A minibinder against a gp53-like tail fiber protein

The target is a putative tail fiber protein from Enterobacteriaceae with a gp53-like C-terminal domain. The sequence used may cover only one domain.

Target sequence: MTLTPVGNFNAQVLGGVTYYTHYYRVNFPRQFPNAQIATLATLASYSFSTQASMAGKSLATHRDTDSGTDVSRTRFTVAYTTPNLGETPTLHFEAIGY

The site consists mostly of strands, including target residues 37 to 40, 59 to 62 and 91 to 98, bordered by loops and a few helical residues.

Starting binder, 88 residues: MSLRERALRAANEAGDPDIQFLPLGDDGDALAAIPQRDDLETPAQREARLRRRLRAAARALGAPSVVAFEYDADAGSDEEQEMEVRLQ

Predicted structure:
Amino acid sequence: MTLTPVGNFNAQVLGGVTYYTHYYRVNFPRQFPNAQIATLATLASYSFSTQASMAGKSLATHRDTDSGTDVSRTRFTVAYTTPNLGETPTLHFEAIGY
Amino acid sequence: MSLRERALRAANEAGDPDIQFLPLGDDGDALAAIPQRDDLETPAQREARLRRRLRAAARALGAPSVVAFEYDADAGSDEEQEMEVRLQ
């Protein structure tokens, strides 16, 4: 499965370090018939380096609803924050719905 | 509390307290669990946790079935999985 970028990144300086938040859309393999209950996304730890390679990184998920469109049954958005501009994450995710 | 919120709470209570679905705020922002949880579970343990949560969610919803999707993004993997729990 491929992450689809959404919009531009945001940048924020915190403690002298610039952090970049990147947004990606993740599509489900099929639409939930009625509703998404929740989504959990985690960074996969298959990095080439130690746990230090995860320093300063974070994820947030968003159960999307667009005005006039029921998109929450088909996808979610993940926000990936990292000090490394343009870094593409590898995610493991779990979504439940009915 | 909405039906979806009750199902989310039921799913979280049925699983590992350190691995939780987070409620979204009004503007849609949420804090995801930090990635180290993937390093702590085998695929079999993760499936068992998901099935417990699906069962709890289905009971809270009164729905005949609940579905989960599980897979890696950007890995080029064939490890996409779907689970369905039916109460009947």

All structures, and every verdict on whether a mutation strengthens, weakens or maintains binding, come from computation rather than measurement. Each mutant is made from the best design so far and compared with it, and mutated positions always belong to the binder.

Mutant 1. With R to Y at position 4 and A to M at position 11, the design is predicted to bind better, and both mutations are kept. The starting binder cannot be placed reliably on the target, whereas the mutant's first helix rests Y4 against target I37 and R63, and M11 against target I96. The added nonpolar surface may help, though neither mutation is tested alone.

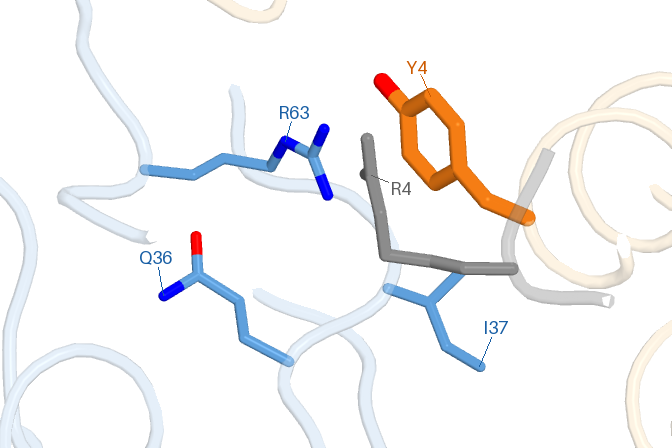
R to Y at position 4 near target Q36, I37 and R63, with the old side chain gray, the new one orange and target residues blue. The close-ups each come from a single predicted structure, whose polar contacts are dashed; some don't hold up in repeat predictions, and the text doesn't count them.

Mutant 2. Y to Q at position 71 and E to L at position 82 are expected to give a much weaker binder. In the binder's first strand, Y71 lies against target M1 and F93 and pairs with the F93 backbone; in its second, E82 forms a salt bridge with target R30. Without the ring and the charge, no dependable binding arrangement emerges.

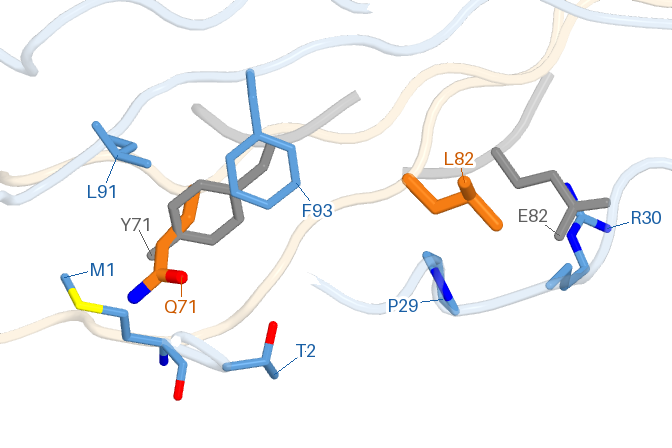
Y to Q at position 71 and E to L at position 82, near target M1, R30 and F93.

Mutant 3. V to E at position 67 makes predicted binding far worse. The strand valine touches target F32 and shares a backbone hydrogen bond with target G97, while the mutant's placement is uncertain. Burying a charge beside an aromatic ring probably disrupts this pairing.

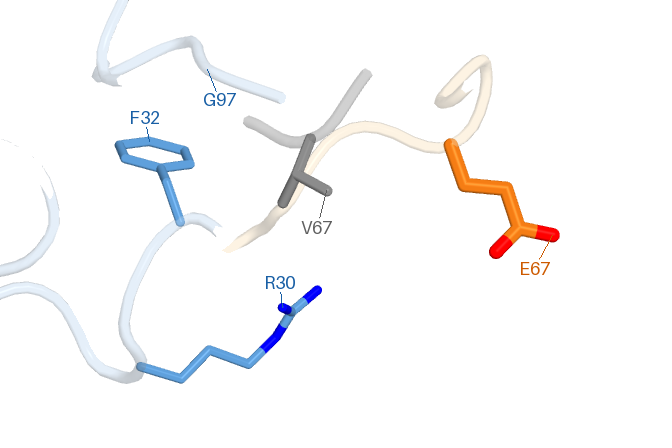
V to E at position 67, overlaid on the earlier pose, near target R30, F32 and G97.

Mutant 4. A stronger binder is expected from E to Y at position 70, which is carried forward. The strand glutamate sits close to target E94, a like charge, and tyrosine replaces that likely repulsion with packing. Target E94 also gains a salt bridge with binder R49 and contact with binder L50.

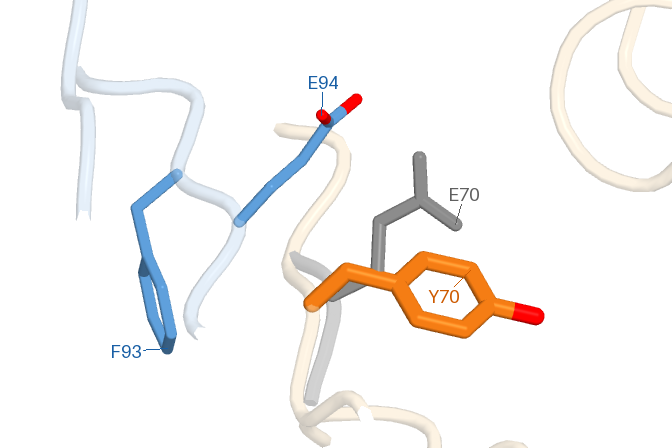
E to Y at position 70, beside target F93 and E94.

Mutant 5. D to L at position 26, Q to T at position 36 and Y to F at position 71 leave predicted binding about the same and are not kept. The first two lie in loops with little target contact. Phenylalanine preserves the contacts with target M1 and F93, suggesting that the tyrosine hydroxyl is dispensable.

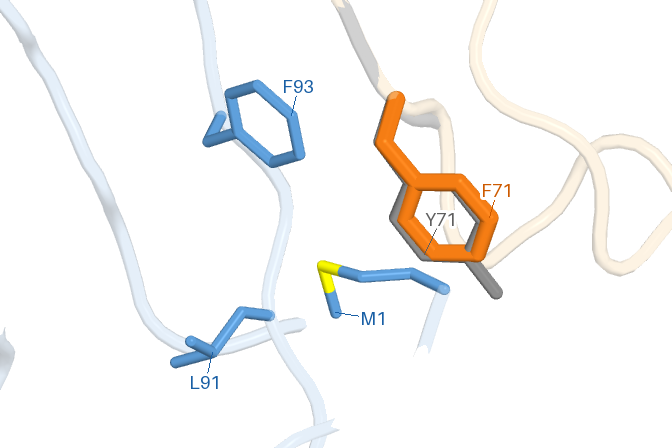
Y to F at position 71, near target M1, L91 and F93.

Mutant 6. Carrying F to D at position 69 and Y to L at position 71, this mutant is predicted to bind far worse. It has no reliable placement. Binder F69 ordinarily contacts target F28, P29, R30 and F32, a largely nonpolar patch that should suit aspartate poorly, although losing the ring at position 71 may contribute.

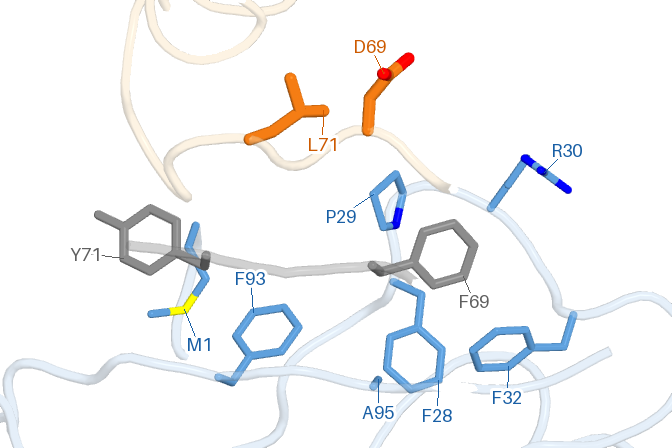
F to D at position 69 and Y to L at position 71, overlaid on the earlier pose, near target F28, F32 and F93.

Mutant 7. A to I at position 73 is expected to yield a weaker binder. The loop alanine hydrogen-bonds through its backbone to target H92, whereas isoleucine presses against target T90 and H92. The branched side chain may cost that bond, a loss the added contacts apparently fail to offset.

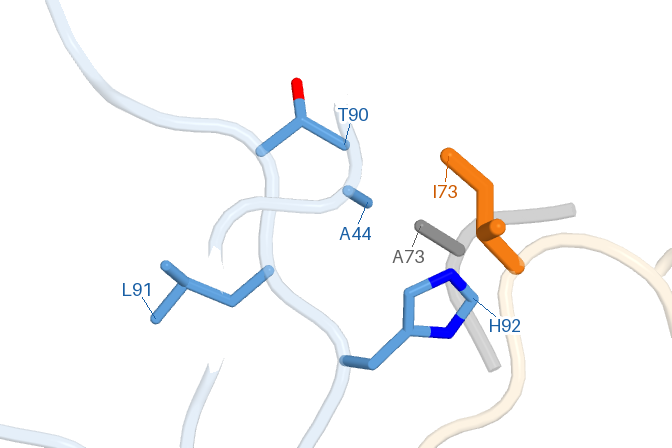
A to I at position 73, near target T90 and H92.

Mutant 8. L to M at position 54 and E to L at position 80 improve predicted binding, and both stay. Methionine maintains the second helix's contact with target I96. Loop position 80 still touches target M1 and F93, nonpolar neighbors that plausibly prefer leucine to a charge, but the two contributions cannot be separated.

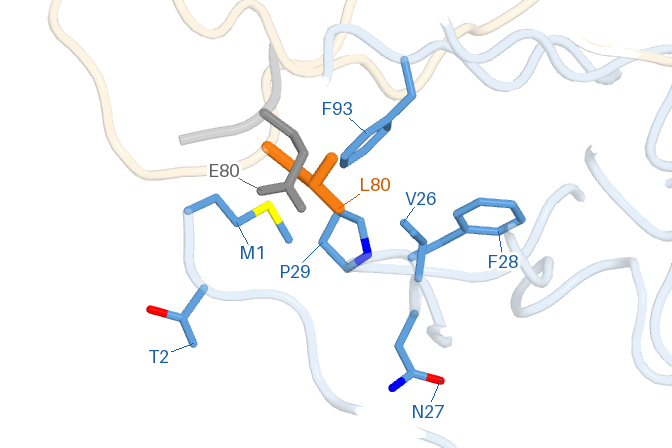
E to L at position 80, near target M1, P29 and F93.

Mutant 9. After R to Y at position 46 and L to F at position 80, the design is predicted to bind much worse. Helix position 46 trades packing against target H92 for a hydrogen bond to target E94, and phenylalanine adds contact with target P29. Elsewhere, contacts with target L40, A41 and T61 are lost, so the rings may shift the binder's seating.

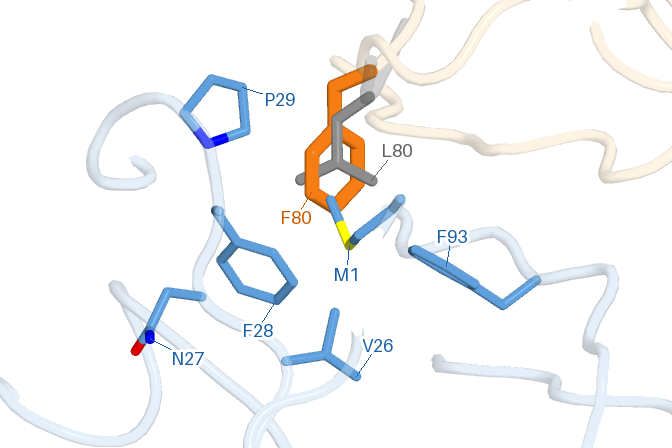
L to F at position 80, near target M1, P29 and F93.

Mutant 10. A to V at both positions 30 and 32 has little predicted effect, and the alanines remain. In this binder loop, V30 retains the backbone bond to target T61, while position 32 moves from target A41, L59 and A60 to target L40, apparently an even exchange.

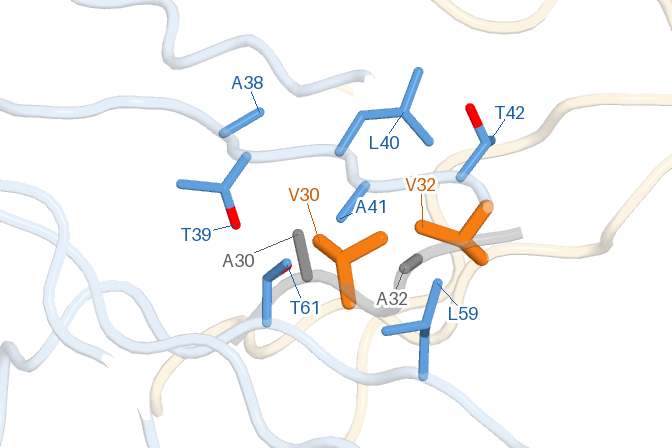
A to V at positions 30 and 32, near target L40, A41, L59 and T61.

Mutant 11. A far weaker binder is expected from D to E at position 78 and E to V at position 82. Loop residue 78 still hydrogen-bonds to the backbone of target M1 but stops packing against it, and valine cannot form the salt bridge with target R30. The missing charge pair is a plausible cause, though it is not isolated.

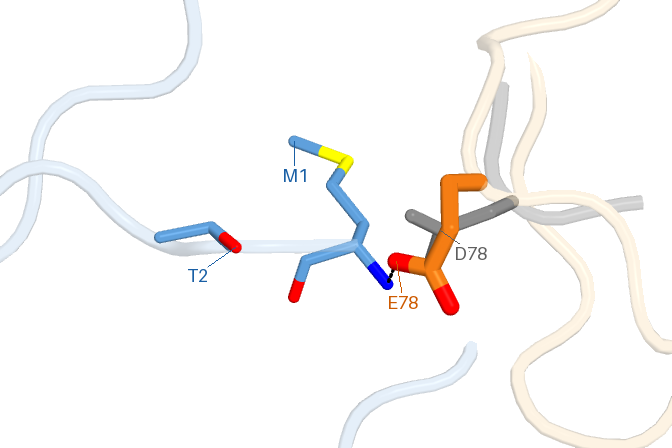
D to E at position 78, beside target M1 and T2.

Mutant 12. Y to R at position 4, R to W at position 53 and L to I at position 80 give a design predicted to bind better, and all three are adopted. Helix position 53, which only grazes target L40 as arginine, now lays a broad ring on target I96. Binder I80 reaches target P29 as well as M1 and F93. The restored binder R4 hydrogen-bonds to the backbone of target I37, despite the like charge of target R63 nearby. The gain belongs to the set.

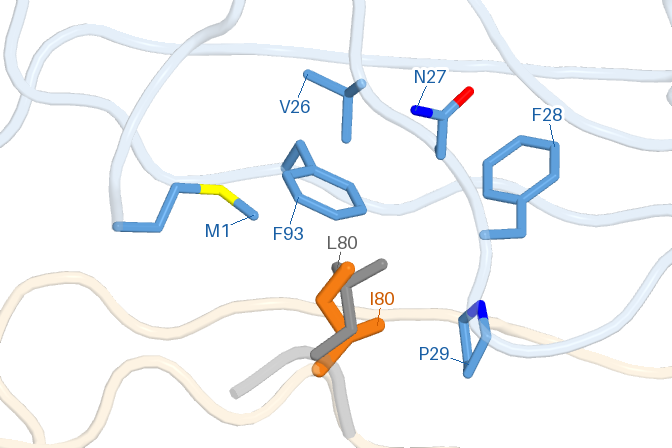
L to I at position 80, near target M1, P29 and F93.

Mutant 13. Predicted binding holds steady with Q to E at position 36, A to P at position 73 and Q to E at position 81, so none is retained. Neither glutamate makes lasting target contact. Proline fits against target T90, L91 and H92, perhaps compensating for alanine's lost backbone bond.

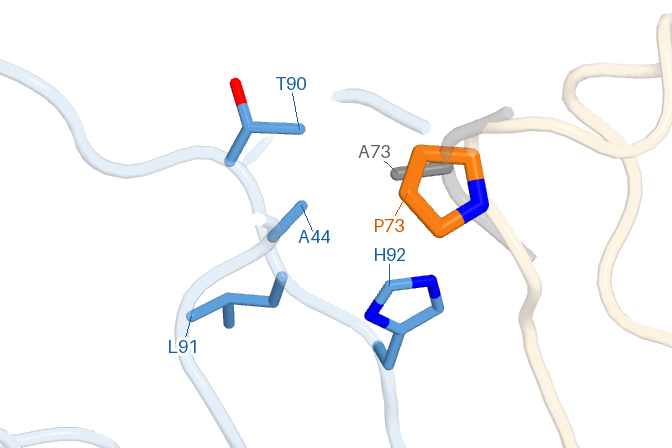
A to P at position 73, near target T90, L91 and H92.

Mutant 14. A to E at position 30, L to V at position 50 and A to G at position 73 are expected to give a comparable binder, and are set aside. Binder E30 has no steady partner, and V50 still touches target E94. Glycine keeps the bond to target H92 and adds a backbone bond to target L91, without evident net benefit.

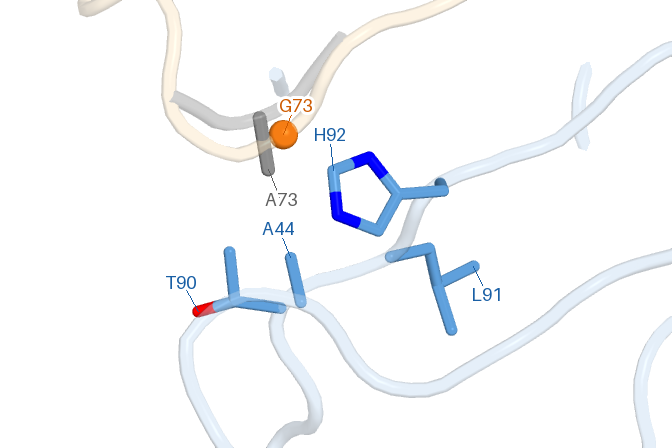
A to G at position 73, near target L91 and H92.

Mutant 15. With R to T at position 49 and Y to R at position 71, the mutant is predicted to bind about as well, and the best design so far stands. Threonine gives up a salt bridge with target E94. Arginine loses target M1 but keeps both packing and backbone pairing with target F93, so a ring seems unnecessary at position 71.

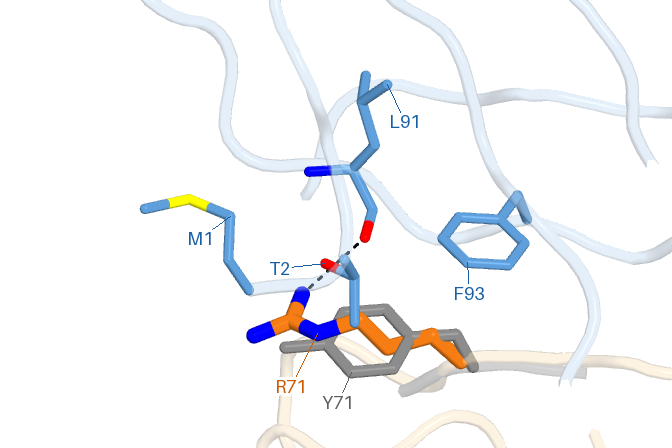
Y to R at position 71, near target M1, L91 and F93.

Mutant 16. G to N at position 28 and A to L at position 32 make no clear difference to predicted binding and are dropped. Position 28 exchanges a hydrogen bond to target R63 for one to the backbone of target T61, while position 32 loses touch with target L40. This binder loop again appears tolerant.

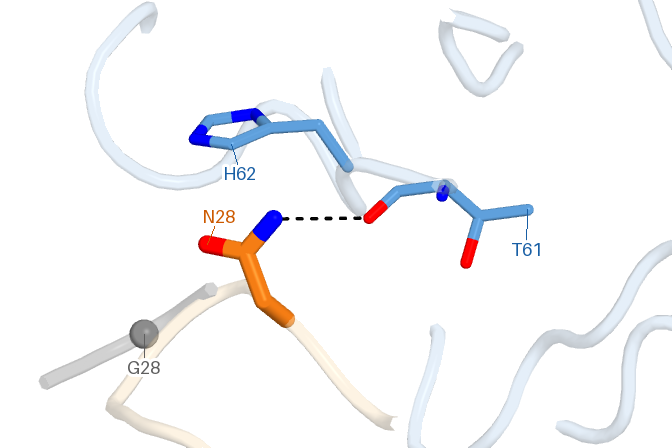
G to N at position 28, with the old binder overlaid on the new pose, near target T61 and H62.

Mutant 17. Similar binding is expected after D to S at position 78 and E to D at position 82, and neither is carried forward. Serine bonds backbone to backbone with target M1. Aspartate preserves the salt bridge with target R30, suggesting that charge matters more than length at position 82.

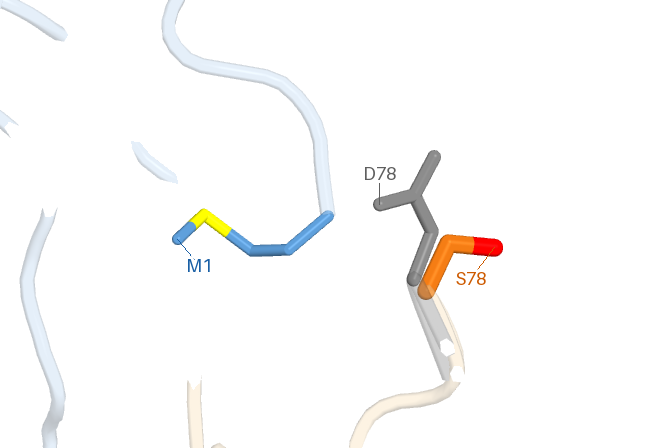
D to S at position 78, beside target M1.

The best design overall is mutant 12, which is predicted to bind far better than the start, with a confidently modelled interface. It differs from the start in carrying M11, W53, M54, Y70 and I80.

Final sequence: MSLRERALRAMNEAGDPDIQFLPLGDDGDALAAIPQRDDLETPAQREARLRRWMRAAARALGAPSVVAFYYDADAGSDEIQEMEVRLQ

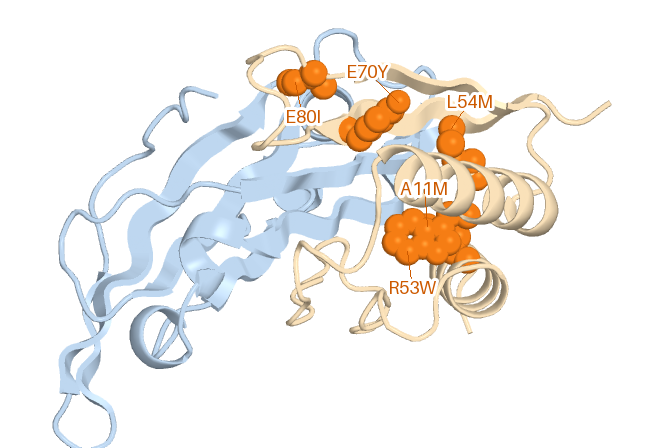
The final complex, with the target pale blue, the binder pale orange and side chains that differ from the start as orange spheres.

The predictions favor a binder strand whose positions 67, 69 and 71 pair with the backbone of target G97, A95 and F93. They favor a small nonpolar side chain at 67, probably an aromatic one at 69, and one at 71 that can lie against target F93. Target E94 is better met by tyrosine than by glutamate at binder position 70. Combined mutations also support tryptophan at 53 against target I96, an aliphatic residue at 80 against target M1 and F93, and an acid at 82 facing target R30.

The predictions argue against glutamate at binder positions 67 and 70 and isoleucine at 73. Less certainly, since the evidence comes from paired mutations, they discourage aspartate at 69, a nonpolar residue at 82, and aromatic rings at 46 and 80 together.